# Substitutions in a nanobody directed at a Sphingomonas STAS domain

A phenylalanine in a helix near the N-terminus is the most distinctive residue of the site considered here, on a STAS domain-containing protein from Sphingomonas. The site also includes a strand of mixed hydrophobic and acidic residues, together with nearby loops. All structures and effects on binding described here are computed, and none is measured in a laboratory.

Target sequence: MPFAADLASQLEQHDAIELDLSAVAEADVSLLQLVCAARRQAERDGKSLRLAMPVHDALAALLERAGFLTDIPSADQNFWFHGDLPR

Starting nanobody: EVQLLESGGGEVQPGGSLRLSCAASGFTLSTFLMSWYRQAPGKQREWVSTINIGGSTYYAESVKGRFTISRDNAKNTLYLQMSSLRAEDTAVYYCAALYTSESGGIEIGSPSNRYWGQGTLVTVKP

Structure prediction before any mutation:
């Protein structure tokens, strides 16, 4: 899975990574799960993975359909919709 | 050296329009992820709009239908056309450029490769 390997390589080289999902029009749940897995791994390694901007409408709809938004913890709401602003 | 210089800010009445410009030097603007952010007094900096490398445009919900991001590659300049301005749009507006690499349709970057302009103040008078 080339994206997963590339992301792991970037996290190995940097303590902080931002993803821009704005060009992703045809996502499925496996992408969301991969992002979540990478987020958990970054946390275990003391690193930061964030989104460059809040998810756009198409990804927000996917998160809703897949059940990610039901009783969502505030940390996850911040990750998907109010990620830290880039500096 | 990468530099971003915003201009076009000023005072405007509610319902008015302004066009912000961000002149880029030291890099080719169309090869970076380009964004506008704003920071109102006492608030955190917030994302406003992005034009991705492929040219697709995205907007925060609070500005959809009122703001338009665009770029002119010949002038290496990013624009934000603002219309129907409201008091809550008062802020310093920042141009930002993020160097990314693409993998699987996703742009991956690091904050160490993000560049900011100095900002331009937009004030919407009552």
């Amino acid at each position: 899975m080339p994206f997963a390997a590339d992301l792991a390589s970037q996290l190995e080289q940097h303590d902080a990574i931002e993803l821009d999902l704005s060009a992703v029009a045809e996502a499925d749940v496996s992408l969301l799960q991969l992002v979540c897995a990478a987020r958990r791994q970054a946390e275990r390694d003391g690193k930061s993975l964030r989104l460059a901007m809040p998810v756009h409408d198409a990804l927000a709809a996917l998160l809703e359909r897949a059940g990610f938004l039901t009783d969502i913890p505030s940390a996850d709401q911040n990750f998907w919709f109010h990620g830290d602003l880039p500096r | 050296e990468v530099q971003l210089l915003e201009s076009g800010g000023g005072e405007v009445q509610p319902g008015g329009s302004l066009r912000l410009s961000c002149a880029a030097s030291g890099f080719t603007l169309s090869t970076f992820l380009m964004s506008w952010y704003r920071q109102a007094p006492g608030k955190q900096r917030e994302w406003v709009s992005t034009i991705n490398i492929g040219g697709s445009t995205y907007y925060a919900e609070s500005v959809k239908g009122r703001f338009t991001i665009s770029r002119d590659n010949a002038k290496n300049t990013l624009y934000l056309q603002m219309s129907s301005l409201r008091a809550e749009d008062t802020a310093v507006y920042y141009c930002a450029a993020l160097y990314t690499s693409e993998s699987g349709g996703i742009e991956i970057g690091s904050p160490s490769n993000r560049y900011w302009g100095q900002g331009t103040l937009v004030t919407v008078k009552p």

Residues are numbered sequentially along each chain, without an antibody numbering scheme. Substitutions are always in the nanobody, and each round is compared with the reference, the best design up to that point.

Round 1. I106V shortens a CDR3 side chain whose contacts are unknown, since the starting design cannot be placed reliably on the target. In predicted binding, the variant is improved, and it becomes the reference. V106 rests against target F3, L19 and L21, a hydrophobic patch that may fit valine more comfortably than isoleucine.

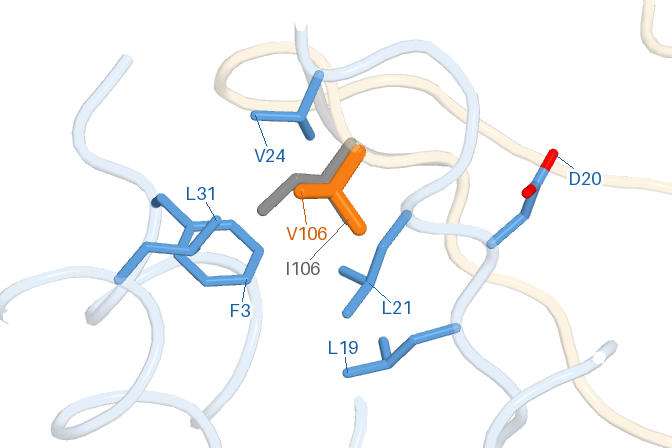
I106V is shown with the old side chain in gray, the new one in orange, and target residues including F3, L19 and L21 in blue. Here and below, any dashes link polar atoms that lie close in one sampled model; the text counts only contacts that most of the models share.

Round 2. Y58R+S101T replaces a CDR2 tyrosine that contacts target S22, M53 and H56, and a CDR3 serine that grazes target Q10. With this pair in place, the reference is predicted to be outperformed, so both are carried forward. R58 lies against target A23, while T101 hydrogen-bonds to target Q10. Binder Y99 gains a hydrogen bond to target D20, although binder L33 and W47 lose contacts. The new bonds may explain the gain, but neither substitution can be credited alone.

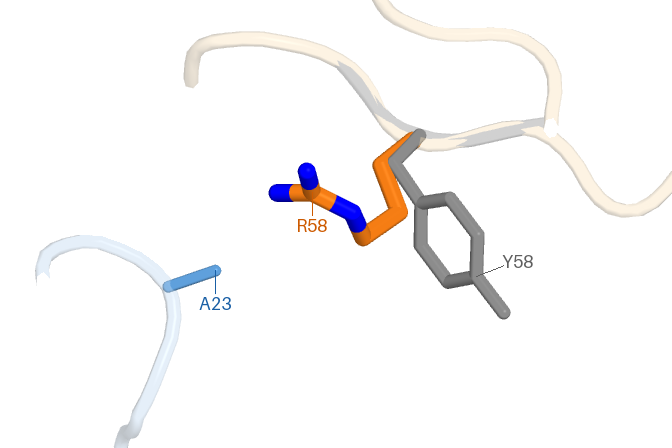
Y58R is shown beside target A23, with the old binder laid onto the new pose.

Round 3. Y99P+I108N+R114H alters three CDR3 residues. Y99 hydrogen-bonds to target D20, I108 lies against target Q10, I17 and L19, and R114 forms a salt bridge with target E18. The combination is predicted to yield a far looser binder and is dropped. No reliable pose emerges, plausibly because a hydrogen bond, hydrophobic packing and a charge pair are all disturbed at once.

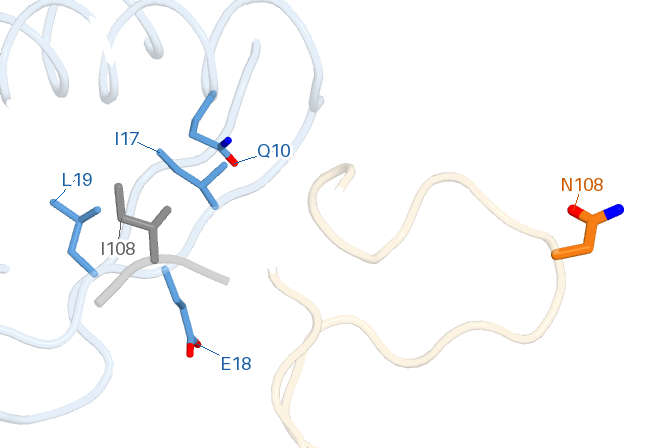
I108N is shown near target Q10, I17 and L19, with the variant laid onto the earlier design's pose.

Round 4. Y99R+T101E+S103N replaces CDR3 residues that hydrogen-bond to target D20, Q10 and D6, respectively; S103 also touches target F3. The variant's modelled binding is severely impaired, and the reference stays. Its placement is too uncertain for contacts to be read. Disruption of those three bonds is a possible cause, but the individual effects cannot be separated.

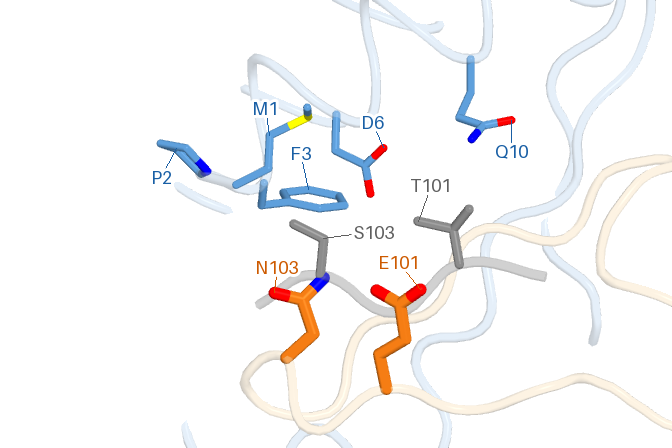
S103N and T101E are shown with target F3, D6 and Q10.

Round 5. G105L+I108A changes a CDR3 glycine that only brushes target D20, A23 and V24, along with the isoleucine on target Q10, I17 and L19. If these substitutions are made, the reference is expected to remain much the better binder. The variant has no dependable pose. Leucine may crowd the loop, alanine may leave a gap against the target, or both may happen.

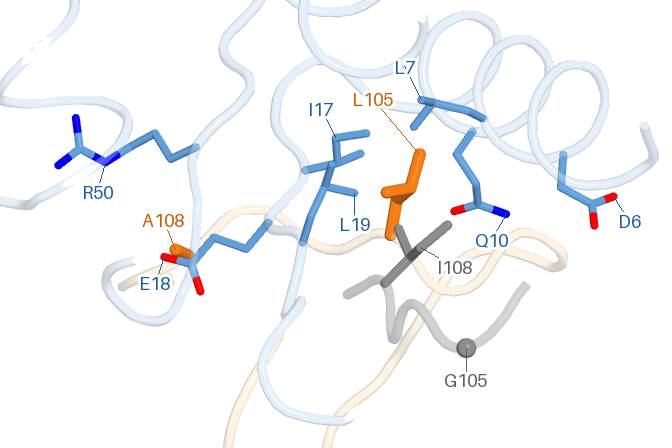
I108A and G105L are shown with target Q10, I17 and L19, with the variant laid onto the earlier design's pose.

Round 6. G109P changes a CDR3 residue whose backbone hydrogen-bonds to that of target E18. It yields a far looser binder in the prediction and is set aside. No trustworthy complex is obtained. Proline has no amide hydrogen and restricts backbone shape, so it probably prevents CDR3 from pairing with the target strand.

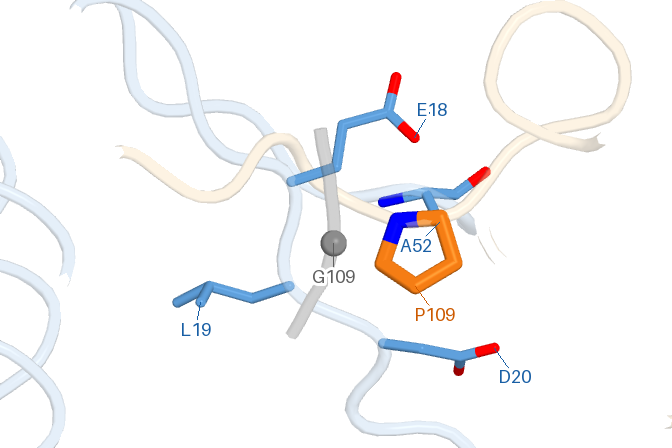
G109P is shown near target E18, L19 and D20, with the variant laid onto the earlier design's pose.

Round 7. F32Y+T57F+P111A changes a residue each in CDR1 and CDR2, neither in steady contact with the target, and a CDR3 proline lying against target A16, I17 and E18. Computed binding is improved, and all three enter the reference. Y32 and F57 still make no steady contact, while A111 touches target A16 and forms a backbone hydrogen bond with it. The pose shifts: binder L33 gains contact with target D20 and A52, and binder W47 with target P54, as binder Y99 and T101 lose their hydrogen bonds. Removing proline may extend the strand pairing, though that substitution is not tested alone.

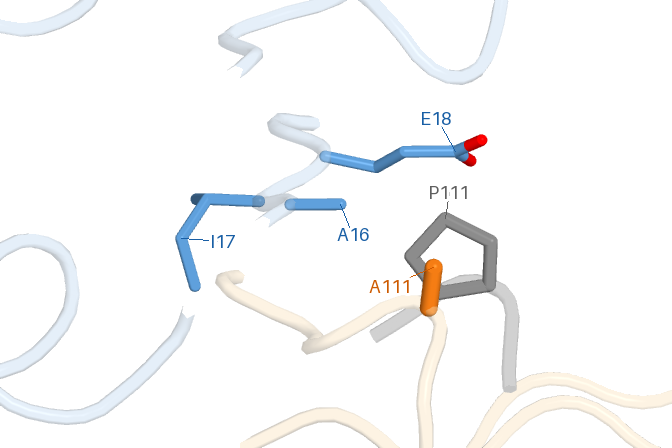
P111A is shown with target A16, I17 and E18.

Round 8. V106Y puts an aromatic ring where valine meets target F3, L19 and L21. With this change, the reference is predicted to stay the better binder. Y106 keeps target F3 and L19 and adds a hydrogen bond to target D6, but loses target L21. Since valine also outranks isoleucine, this patch seems to prefer a compact side chain.

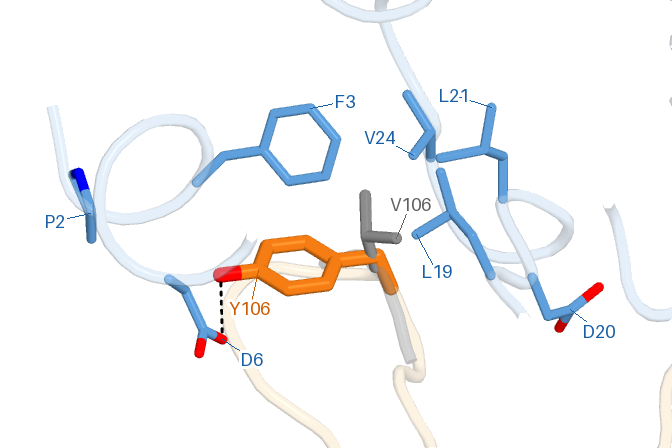
V106Y is shown with target F3, D6, L19 and L21.

Round 9. L33R places a positive charge in CDR1, where leucine touches target D20 and A52. The substitution yields a looser predicted binder and is not kept. R33 forms salt bridges with target E18 and D20, but binder W47 loses target P54 and H82, and binder T50 loses target M53. The new charge pairs apparently fail to repay the lost packing.

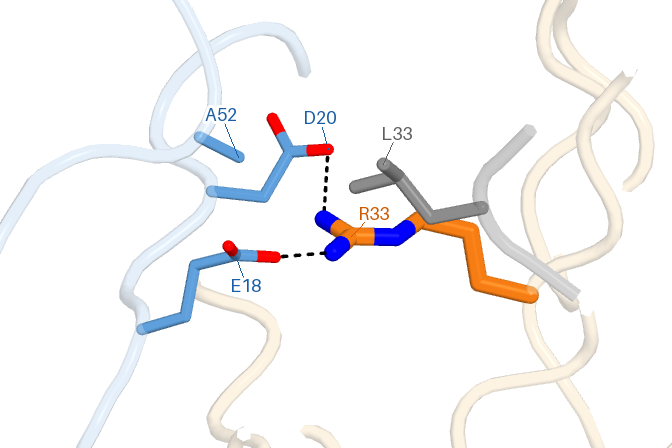
L33R is shown with target E18, D20 and A52.

Round 10. I108V trims a side chain that now contacts target F3, Q10 and L19. In predicted binding, the variant is essentially unchanged, and the reference keeps isoleucine. V108 retains target Q10 and L19 but no longer reaches target F3, suggesting that this last contact is dispensable here.

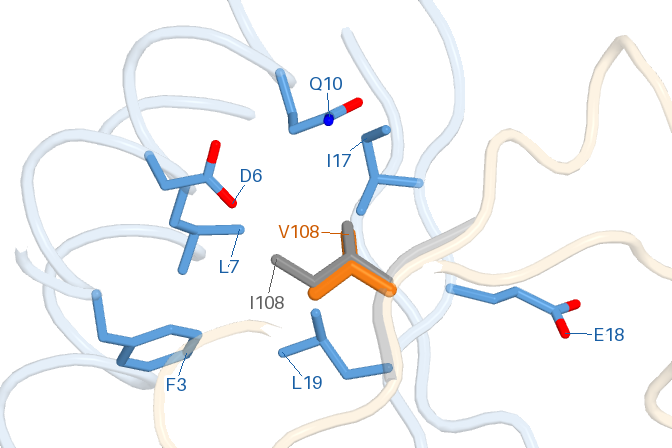
I108V is shown with target F3, Q10 and L19.

Round 11. S103G removes the side chain of a residue that touches target F3 and hydrogen-bonds to target D6. Against this variant, the reference is expected to be the better binder by far. The nanobody no longer finds a reliable position. Serine probably anchors the loop to the target helix, and glycine may also make the loop too flexible.

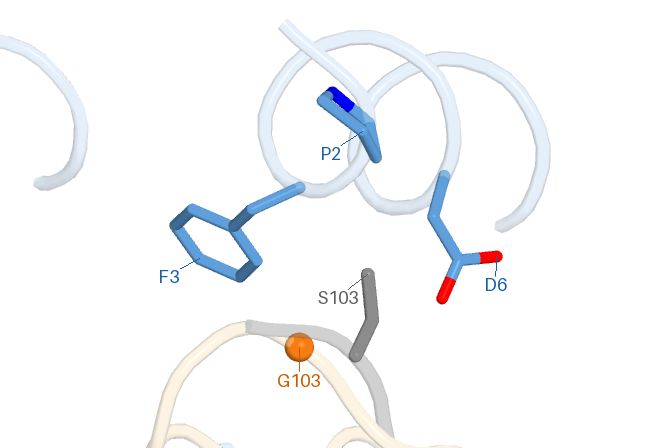
S103G is shown with target P2, F3 and D6.

Round 12. S103F+E107F+I108S changes that same serine, a glutamate whose backbone pairs with target D20, and the isoleucine on target F3, Q10 and L19. Together they yield a much looser modelled binder and are discarded. With no credible pose, the cause is uncertain, but added bulk at binder position 103 and lost hydrophobicity at 108 are both candidates.

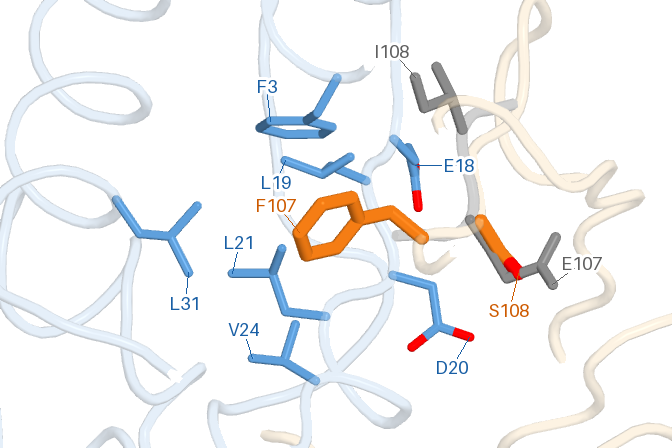
I108S and E107F are shown with target F3, L19 and D20.

Round 13. N52W enlarges a CDR2 residue that hydrogen-bonds to target D20 and touches target M53. Predicted binding is greatly impaired, so asparagine stays. The variant cannot be positioned with confidence, perhaps because tryptophan is too large for the space between those target residues.

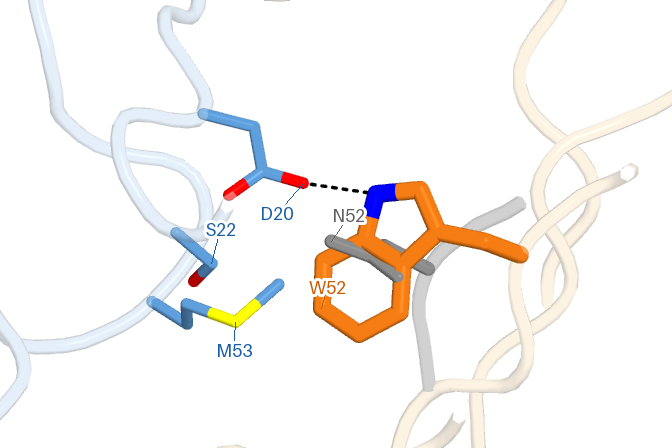
N52W is shown with target D20, S22 and M53.

Round 14. T50L+V106Y+I108V changes a CDR2 threonine touching target M53 and the two CDR3 residues that share target F3 and L19. If all three go in, the reference is predicted to remain far the better binder. L50 still touches target M53, but neither Y106 nor V108 contacts target L19. The loss exceeds that of either CDR3 substitution alone, so leucine or the combined repacking may add to the cost.

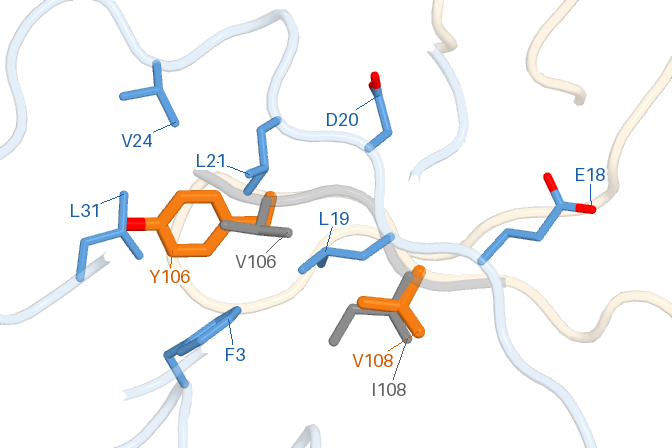
V106Y and I108V are shown with target F3, L19, L21 and V24.

Round 15. S103W puts a large aromatic group in place of the serine that contacts target F3 and D6. It is predicted to yield a far looser binder and is rejected. W103 touches target D6 without hydrogen-bonding to it, and loses target F3. Taken with the glycine result, this suggests a need for both small size and a hydrogen-bonding group.

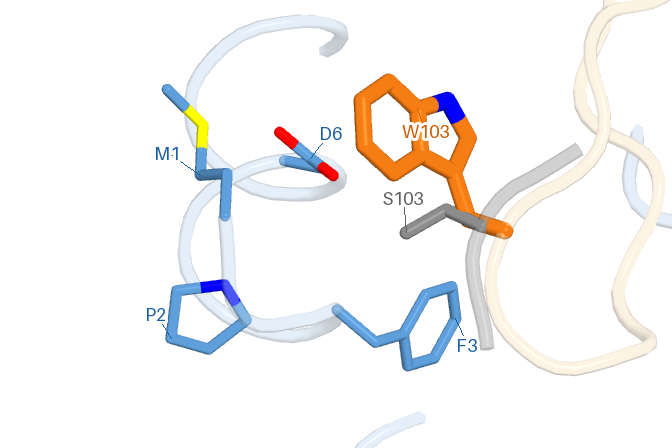
S103W is shown with target P2, F3 and D6.

Round 16. R58Y restores the starting tyrosine, where arginine now lies against target M53, P54 and H56 and hydrogen-bonds to the backbone of target P54 and V55. The variant's computed binding is improved, and it becomes the reference. Y58 contacts target S22, M53 and H56 and hydrogen-bonds to the S22 backbone. Binder Y37 gains a hydrogen bond to the backbone of target A52, while binder N52 loses its bond to target D20. The ring may bridge the two target loops better than arginine does. This hints that S101T supplies the gain in round 2, although the pose and sequence have since changed.

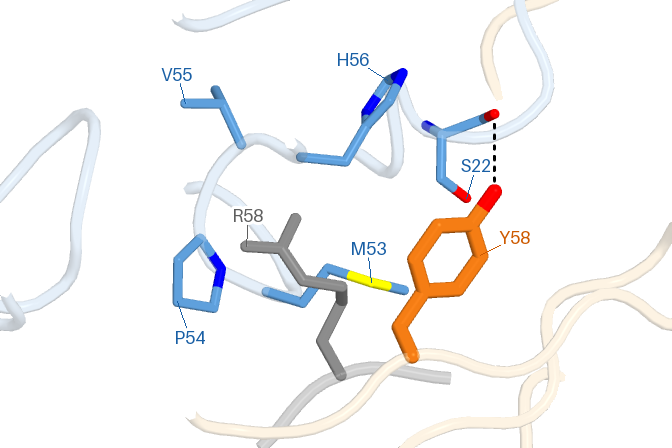
R58Y is shown with target S22, M53 and H56.

The best design overall is that of round 16, which differs from the start by F32Y+T57F+S101T+I106V+P111A. It is predicted to bind far better than the start, with a confidently modelled interface.

Final sequence: EVQLLESGGGEVQPGGSLRLSCAASGFTLSTYLMSWYRQAPGKQREWVSTINIGGSFYYAESVKGRFTISRDNAKNTLYLQMSSLRAEDTAVYYCAALYTTESGGVEIGSASNRYWGQGTLVTVKP

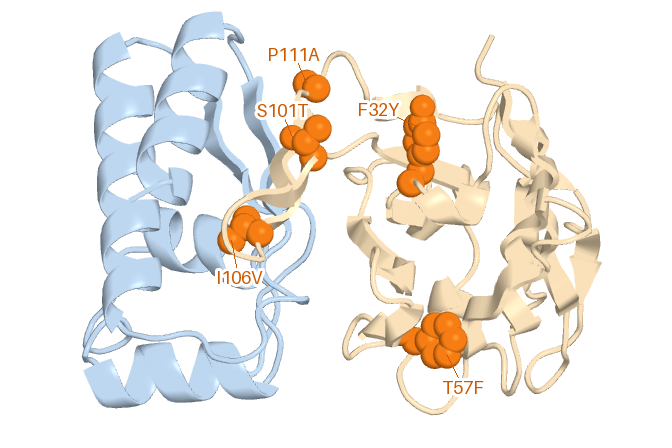
The whole final complex is shown with the target in pale blue, the binder in pale orange, and side chains that differ from the start as orange spheres.

Against this target, the predictions favor a CDR3 that runs along the target strand, with binder residues 107, 109 and 111 pairing through their backbones with target D20, E18 and A16. They favor valine at binder position 106 and isoleucine or valine at 108 to cover the patch around target F3 and L19. Binder S103 supplies a small hydrogen-bonding partner for target D6, and binder R114 a positive charge for target E18. Around target M53, the preferred arrangement has tyrosine at binder position 58, supported by binder W47 and T50.

The predictions disfavor proline at binder position 109, glycine or tryptophan at 103, tryptophan at 52 and side chains larger than valine at 106. They also disfavor arginine at binder position 33, where added salt bridges come at the expense of packing.